Substitutions in a nanobody against a Gemella DUF1934 protein

Target, a DUF1934 family protein from Gemella: MNIKIITYVDNKKLLSEKYDGIYIECDKKYILEYTDKNKKKYKIVIDKNKDNVSIIKEGNSMDISGAKSLSVYGTDYGVINLETKLLNVEKLERNNFVRFEIIYKLYFSKFDSQENKLQILININS

Starting nanobody, numbered sequentially along the chain: QVQLQESGGGLVQAGGSLRLSCAASGRGFSRYIIGWFRKAPGKEREFVAAIFPGNGTTYYADSVKGRFAFSRDNAKNTVYLQMNSLKPEDTAVYYCVAERLLVIGGRYIPTPKYWGQGTQVTVSS

A model of the two together, with the target as the first chain:
């Protein structure tokens, strides 16, 4: 399946990426799996009740929920923990595509945050 | 875009203590990973410690673990490296370094490092 992911930070488009991957709808979850051009593996898990999103890269997991929660990121120095808060999950489905929009805050301190938006377009018929 | 100024170096006897400070100028200090590296004569620059934004997670090189303590004051745009139980092998120029923490779509994106001018630490036996 062709997967397009557009990333915004504070309403500025920073990145537009295309991947080959799979989209799976399970009983309680939507699952997206894809590999980048460097063969790094990614997994995005979206709860159908829209209260949690997990983003997983090579075993490191970022869990984003509606309450402020600690999310884990792998860096060149080690694993770090940042607070995140899920703001919105939207899904649109048509015959030939599924689109997700995921909006969350990432907190650097009590008064310093950025708003991240992922727009995910999945072409089902390719 | 961020400028760093180290202070607190000097001469100390083995077993003694020093506290290094690194003051930053520029916006967005709370979003930076701040680190200390050191360079001794005839040796490669080596990692000493790093402190992260958010909950202030710290990492130490094995050679200093348990002796050095890294802390961060976002209100003063300053970090502190408390160096205890100093050894002659700790003799080096200590550099403060800043790297903007950029996290996009569950990914950490490395950014350019900004280096201070260094402060000399000399530990006599």
């Amino acid at each position: 399946m062709n997967i397009k992911i557009i990333t915004y930070v504070d309403n500025k488009k920073l990145l537009s990426e295309k991947y080959d991957g799979i989209y799976i709808e399970c009983d309680k979850k939507y699952i997206l799996e894809y590999t980048d051009k460097n063969k790094k593996k990614y997994k995005i898990v979206i709860d159908k009740n829209k209260d949690n999103v997990s983003i997983i890269k090579e075993g490191n997991s970022m869990d984003i929920s509606g309450a402020k929660s600690l999310s884990v990121y792998g860096t060149d120095y080690g694993v770090i923990n940042l607070e995140t808060k899920l703001l919105n999950v939207e899904k649109l489905e048509r015959n030939n595509f599924v689109r997700f929009e995921i909006i969350y805050k990432l907190y650097f301190s009590k008064f310093d945050s950025q708003e991240n938006k992922l727009q995910i377009l999945i072409n089902i018929n390719s | 875009q961020v400028q760093l100024q180290e202070s607190g170096g000097g001469l100390v006897q083995a077993g003694g203590s020093l506290r290094l400070s690194c003051a930053a100028s520029g916006r967005g200090f709370s979003r930076y990973i701040i680190g200390w590296f050191r360079k001794a004569p005839g040796k490669e620059r080596e990692f000493v410690a790093a402190i992260f934004p958010g909950n202030g997670t710290t990492y130490y090189a094995d050679s200093v673990k348990g002796r050095f303590a890294f802390s961060r004051d976002n209100a003063k745009n300053t970090v502190y490296l408390q160096m205890n139980s100093l050894k002659p092998e700790d003799t080096a120029v200590y550099y403060c370094v800043a790297e903007r923490l950029l996290v996009i779509g569950g990914r950490y994106i490395p950014t350019p490092k900004y280096w201070g001018q260094g402060t000399q630490v000399t530990v006599s036996s």

Every structure and binding outcome here is a computed prediction, and none has been measured.

Round 1. Problem: Is the Ile33Pro/Lys113Tyr variant predicted to bind better, worse or the same as the reference, meaning the best design so far? Solution: Worse. In the starting design, the binder's Ile33 in CDR1 rests against target Tyr77, and Lys113 in CDR3 hydrogen-bonds to the same residue. The variant cannot be placed reliably on the target. Disturbing both partners of Tyr77 may be the cause, but the two effects cannot be separated.

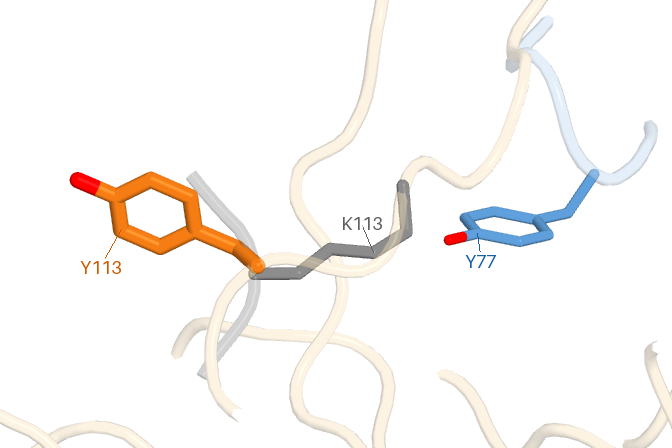
Lys113Tyr beside target Tyr77, with the variant laid onto the earlier pose, the old side chain gray, the new one orange and target residues blue. Only one of the repeated predictions is pictured each time, with dashes for its possible hydrogen bonds; only those that persist from model to model count as bonds in the text.

Round 2. Problem: Assume Gly105Val/Tyr108Phe is introduced. Is binding predicted to drop? Solution: No, it is predicted to rise. In CDR3, Gly105 only grazes the target, whereas valine nestles against target Ile55 and Leu118, plausibly burying more nonpolar surface. Binder Tyr108 lies against target Thr75 and Asp76, while phenylalanine finds no consistent partner. Binder Ala50 also gains contact with target Tyr77, and binder Val103 forms a backbone hydrogen bond to target Asn116. The pair shares the credit, and the variant becomes the reference.

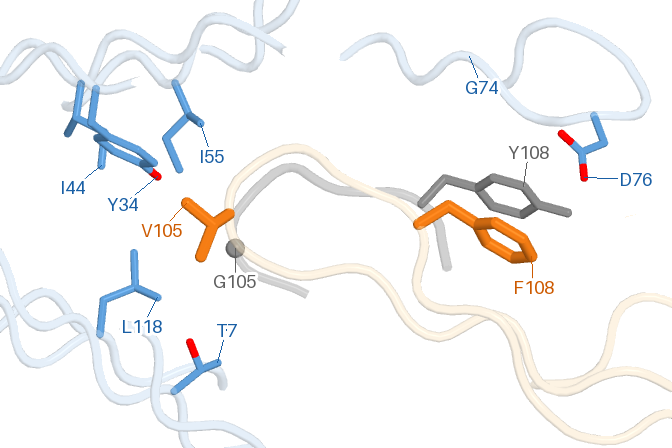
Gly105Val/Tyr108Phe with target Ile55, Gly74, Asp76 and Leu118.

Round 3. Problem: Is the Arg107Phe variant expected to bind less or more avidly than the reference? Solution: Less avidly. Arg107 in CDR3 forms a salt bridge with target Glu17. An uncharged ring cannot replace that pairing, which may explain why the modelled variant finds no dependable position. Arginine stays.

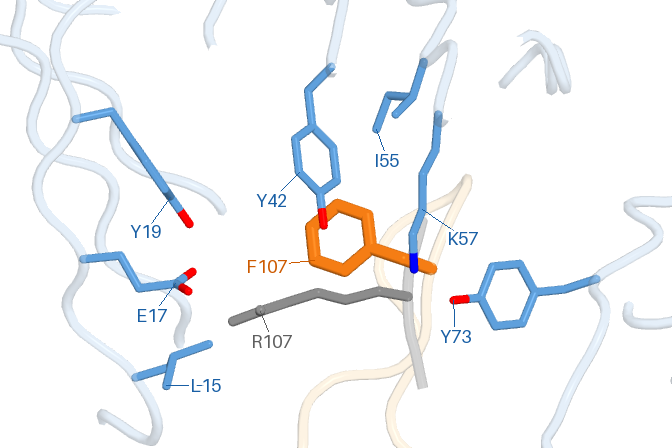
Arg107Phe near target Glu17, Tyr19 and Tyr42.

Round 4. Problem: For Ile104Tyr, in which direction does predicted binding move, if any? Solution: Downward: it deteriorates. The binder's Ile104 in CDR3 sits against target Thr7, Leu14 and Leu15. Tyrosine leaves that patch and merely brushes target Tyr104 and Asn116, although binder Ile109 picks up contact with Leu15. The patch seems to suit a branched aliphatic side chain better than a large ring, and isoleucine is kept.

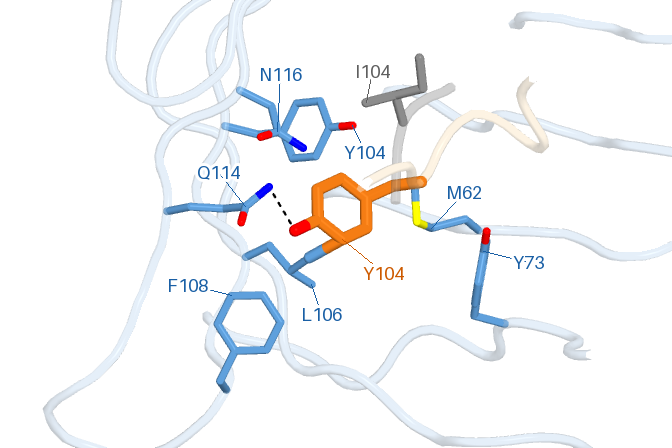
Ile104Tyr with target Tyr73, Tyr104 and Asn116.

Round 5. Problem: Is Phe52Tyr/Thr57Arg predicted to be better, worse or the same as the reference? Solution: Worse. In CDR2, Tyr52 keeps phenylalanine's contacts with target Thr75, Tyr77 and Ile80 and adds a hydrogen bond to Thr75. Arg57 bonds to the backbone of target Val79, which threonine hardly reaches. Binder Ala50 loses target Tyr77, but the contacts do not clearly explain the decline. New hydrogen bonds may not repay the cost of stripping water from polar groups. Neither substitution is kept.

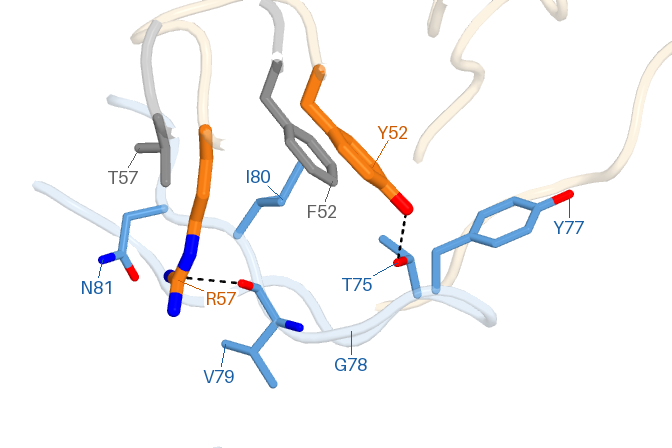
Phe52Tyr/Thr57Arg with target Thr75, Tyr77, Val79 and Ile80.

Round 6. Problem: Suppose Arg31Ser/Lys113Val is introduced. Is binding predicted to drop? Solution: Yes, sharply. Arg31 in CDR1 makes salt bridges with target Asp10 and Asp112, leans on target Phe108 and hydrogen-bonds to the backbone of target Ser113. Binder Lys113 now only skims target Tyr77. The variant has no trustworthy pose. Losing arginine's charge and reach is the likelier cause, though it is not tested alone. The reference stands.

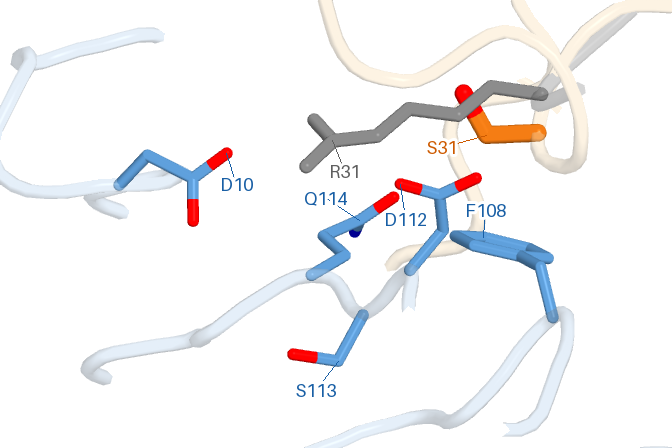
Arg31Ser with target Asp10, Phe108, Asp112 and Ser113.

Round 7. Problem: Is Gly54Glu/Leu102Tyr predicted to bind less or more avidly than the reference? Solution: Much less avidly. Gly54 in CDR2 makes a backbone-to-backbone hydrogen bond with target Phe108, and Leu102 in CDR3 lies against target Val9 and Leu14. Both replacements are larger and more polar, so either could crowd a close fit. With no reliable placement of the variant, the cause remains uncertain. Both are discarded.

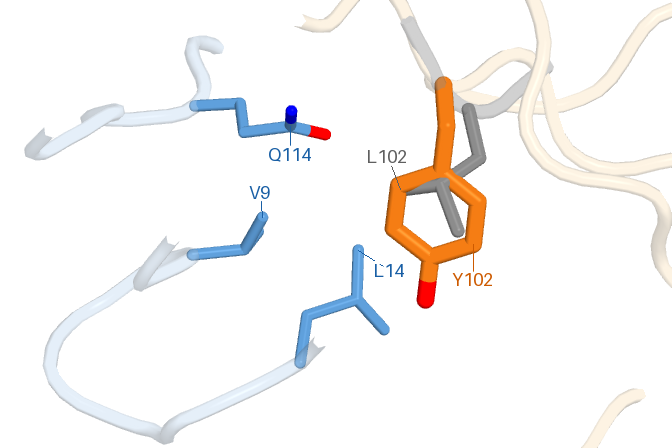
Leu102Tyr with target Val9, Leu14 and Gln114.

Round 8. Problem: For Phe108Tyr in the binder, which way does predicted binding move, if at all? Solution: No appreciable change. Restoring the CDR3 tyrosine gives a contact with target Thr75 where phenylalanine has no lasting one, while binder Pro53 loses contact with the target's Phe108. The hydroxyl appears to matter little, and phenylalanine stays.

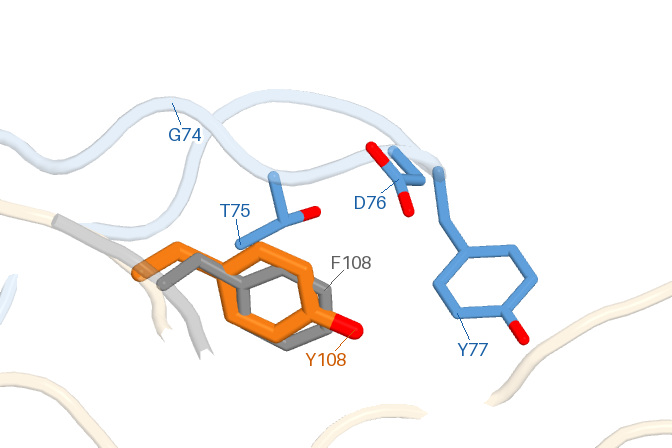
Binder Phe108Tyr with target Gly74, Thr75, Asp76 and Tyr77.

Round 9. Problem: Is Pro53Ala predicted to be better, worse or the same as the reference? Solution: Better. Pro53 in CDR2 touches target Phe108, whereas alanine makes no persistent contact. Its neighbors rearrange: binder Phe52 trades target Thr75 and Tyr77 for Leu82 and Phe108, and binder Asn55 hydrogen-bonds to the backbone of target Asn81. Binder Arg31 loses its salt bridge to target Asp10. Removing proline's constraint may let the loop settle against a more hydrophobic surface. This variant becomes the reference.

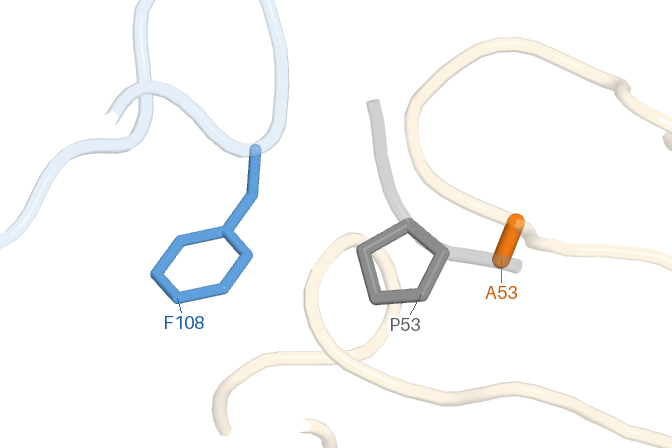
Pro53Ala beside target Phe108.

Round 10. Problem: Assume Val105Gly is introduced. Is binding predicted to drop? Solution: No, it is predicted to stay about level. The binder's Val105 contacts target Leu118, while glycine only grazes target Thr7. The backbone bond from binder Val103 to target Asn116 also disappears. The contacts do not explain why these losses cost so little, but valine seems dispensable in this setting. The reference retains it.

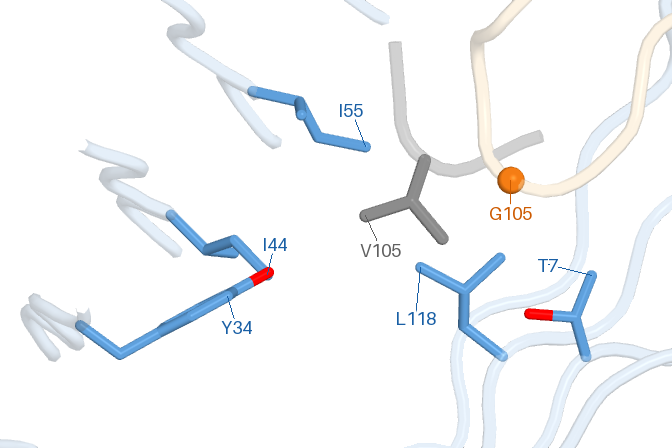
Val105Gly with target Thr7, Ile55 and Leu118.

Round 11. Problem: Is Val105Gly/Phe108Tyr expected to bind less or more avidly than the reference? Solution: About equally avidly. Binder position 105 again loses target Leu118, and Val103 its bond to target Asn116. Binder Phe108 now lies along target Tyr73, Gly74 and Thr75; tyrosine keeps only Thr75. A new hydrogen bond from binder Glu99 to target Tyr77 may compensate. Undoing round 2 thus costs little with Ala53 present, suggesting that its benefit depends on context. The reference is unchanged.

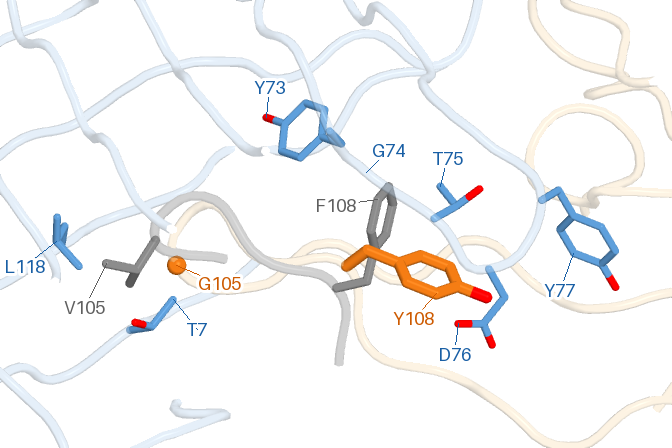
Val105Gly/Phe108Tyr with target Thr7, Tyr73, Thr75 and Leu118.

Round 12. Problem: For Leu102Ile/Phe108Trp, what is the direction of any predicted change in binding? Solution: Essentially none. Binder Ile102 has a fainter contact with target Leu14 than leucine does, and Trp108 shifts from target Tyr73 and Gly74 toward Asp76, keeping Thr75. Binder Glu99 gains a hydrogen bond to target Tyr77, while framework Phe37 loses that tyrosine and Val103 loses its bond to target Asn116. These conservative swaps appear tolerated together, but are not carried forward.

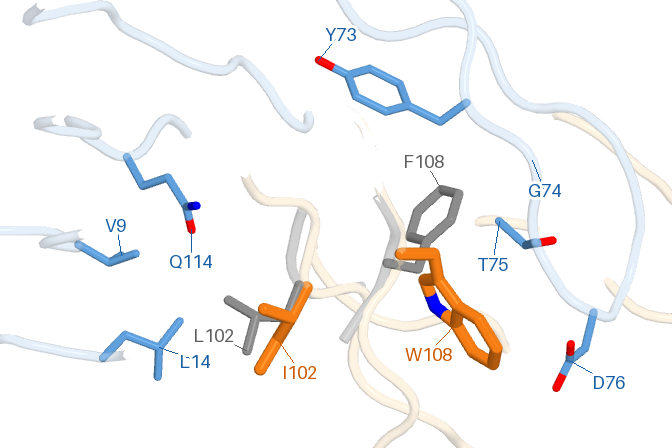
Leu102Ile/Phe108Trp with target Leu14, Tyr73, Thr75 and Asp76.

Round 13. Problem: Is Phe52Ile/Arg107Leu predicted to be better, worse or the same as the reference? Solution: Far worse. Binder Phe52 spans target Ile80, Leu82 and Phe108, but isoleucine reaches only Ile80. Binder Leu107 meets target Tyr42 and Lys57 and cannot form the salt bridge to Glu17. Binder Tyr59 also loses contact with target Tyr77 and Gly78. Both lost hydrophobic coverage and lost charge pairing probably contribute, and the pair is dropped.

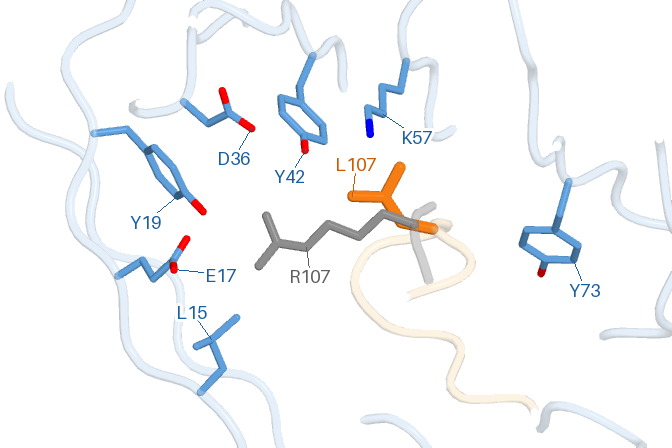
Arg107Leu with target Glu17, Tyr42 and Lys57.

Round 14. Problem: Suppose Tyr59Ile is introduced. Is binding predicted to drop? Solution: Yes, it is predicted to drop. Isoleucine at this CDR2 position preserves contact with target Tyr77 and Gly78, but lacks tyrosine's hydrogen bond to the backbone of target Val79. Binder Thr57 and Phe108 gain contact with target Ile80, while binder Ile104 loses target Leu14. The missing hydrogen bond is a plausible cause, and tyrosine stays.

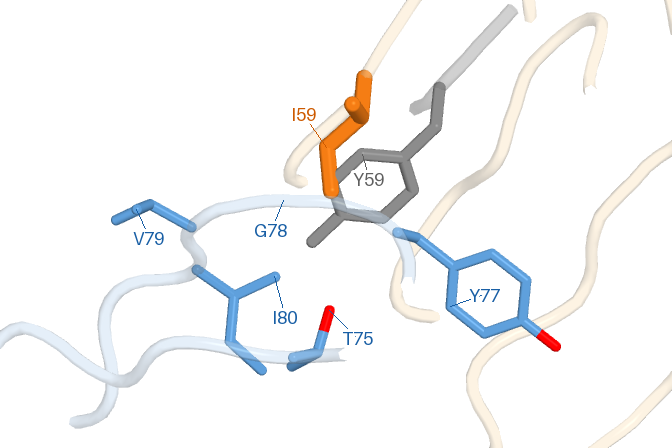
Tyr59Ile with target Tyr77, Gly78 and Val79.

Round 15. Problem: Is Gly54Asn/Leu101Gln predicted to bind less or more avidly than the reference? Solution: Much less avidly. Binder Asn54 presses against target Phe108, which glycine now only skirts, and Gln101 in CDR3 touches the same ring, as leucine does. Binder Phe52 loses target Leu82 and Phe108 and gains Thr75, while binder Leu102 gains target Val9. Two polar amides may be poor company for this hydrophobic patch, though neither is tested alone. Both are rejected.

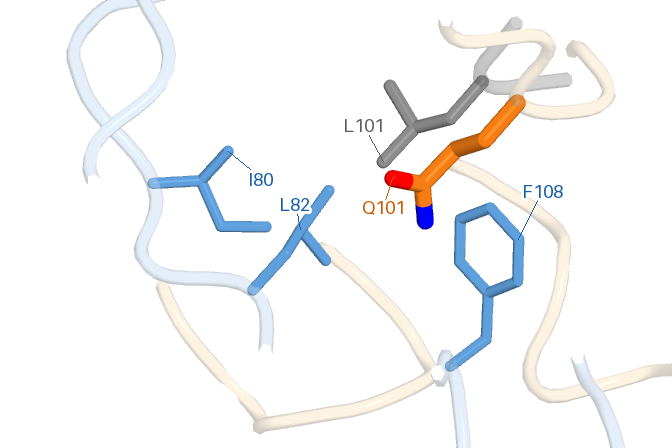
Leu101Gln with target Ile80, Leu82 and Phe108.

Round 16. Problem: For Ile33Leu, in which direction does predicted binding move, if any? Solution: It stays about where it is. Binder Leu33 keeps isoleucine's contact with target Tyr77 and adds Thr75. Either aliphatic shape seems adequate beside this ring, and the reference keeps isoleucine.

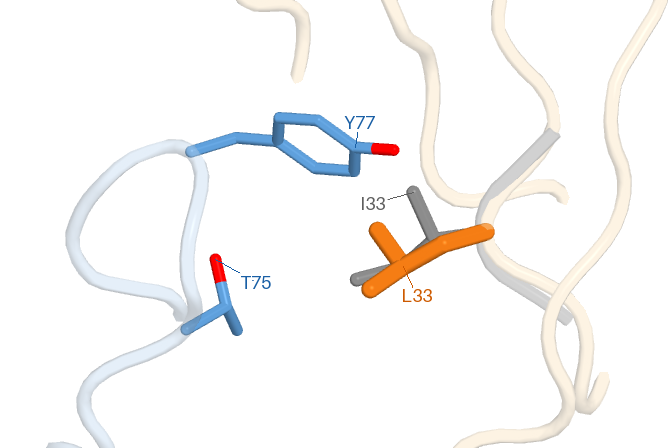
Ile33Leu with target Thr75 and Tyr77.

Round 17. Problem: Is Val103Ala predicted to be better, worse or the same as the reference? Solution: Far better. In CDR3, alanine keeps valine's contact with target Tyr73 and backbone bond to Asn116, and adds contact with Leu106 and a backbone bond to Gln114. Binder Ile104 and Val105 gain backbone hydrogen bonds to target Tyr73 and Tyr104, respectively. Binder Phe108 reaches target Leu82, although Ile104 loses target Leu14. The smaller side chain probably lets the loop sit closer to the target's strands. This becomes the reference.

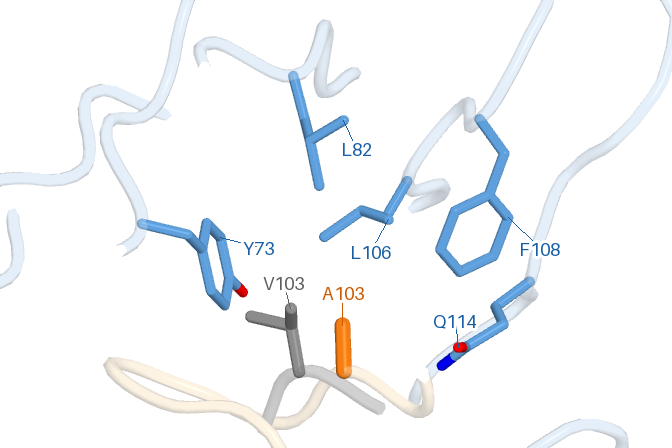
Val103Ala with target Tyr73, Leu106 and Gln114.

Round 18. Problem: Assume Arg107Ala is introduced. Is binding predicted to drop? Solution: Yes, a drop is predicted. Alanine gives up the salt bridge to target Glu17 and makes only glancing contacts nearby. Binder Arg31 and Leu102 gain hydrogen bonds to target Gln114, and Leu101 meets target Tyr73. However, binder Leu102 loses target Leu14, and Ala103 loses Tyr73 and its bond to Gln114. Since both small and bulky uncharged replacements fare worse, arginine's charge probably matters. It is retained.

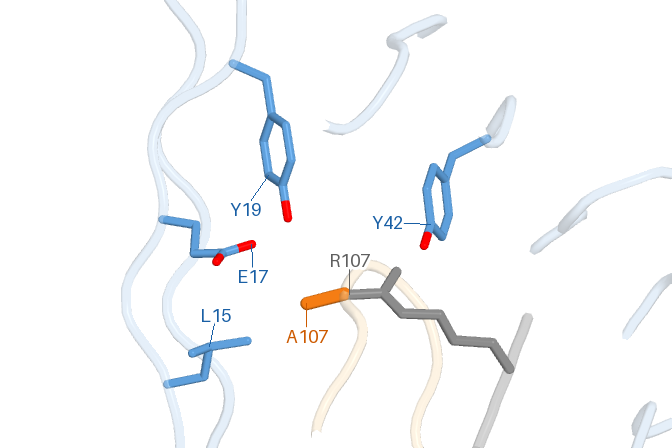
Arg107Ala with target Leu15, Glu17, Tyr19 and Tyr42, the old binder laid onto the new pose.

The best design overall comes from round 17 and carries Pro53Ala/Val103Ala/Gly105Val/Tyr108Phe. It is predicted to bind far better than the start, with a confidently modelled interface.

Final nanobody: QVQLQESGGGLVQAGGSLRLSCAASGRGFSRYIIGWFRKAPGKEREFVAAIFAGNGTTYYADSVKGRFAFSRDNAKNTVYLQMNSLKPEDTAVYYCVAERLLAIVGRFIPTPKYWGQGTQVTVSS

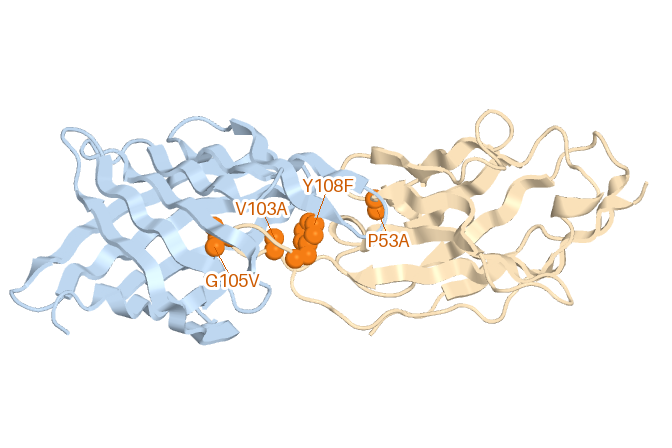
The final complex, with the target pale blue, the binder pale orange and side chains that differ from the start as orange spheres.

Against this target, the predictions favor a CDR3 that fits closely against the strands. A small alanine at binder position 103 gives the largest gain, with backbone hydrogen bonds running from positions 103 to 105. Aliphatic Leu102 and Ile104 suit the patch formed by target Thr7, Val9, Leu14 and Leu15. Binder position 105 tolerates glycine or valine, and 108 accepts several aromatic residues, at least before Ala103 is introduced.

In CDR2, the predictions favor alanine over proline at 53, with binder Phe52 covering target Ile80, Leu82 and Phe108, and binder Tyr59 bonding to the backbone of target Val79. Target Tyr77 is surrounded by binder Ile33, Phe37, Phe47, Ala50 and Tyr59, and leucine serves about as well at 33. Binder Arg107 supplies a positive charge for target Glu17, as Arg31 does for target Asp112, though the evidence for Arg31 comes from a paired substitution.

The predictions argue against uncharged replacements for the binder's Arg107, tyrosine at 104 and isoleucine at 59. Less certainly, because these changes come in pairs, they also disfavor replacing Phe52, proline at 33, and larger or more polar side chains at 54, 101 and 102.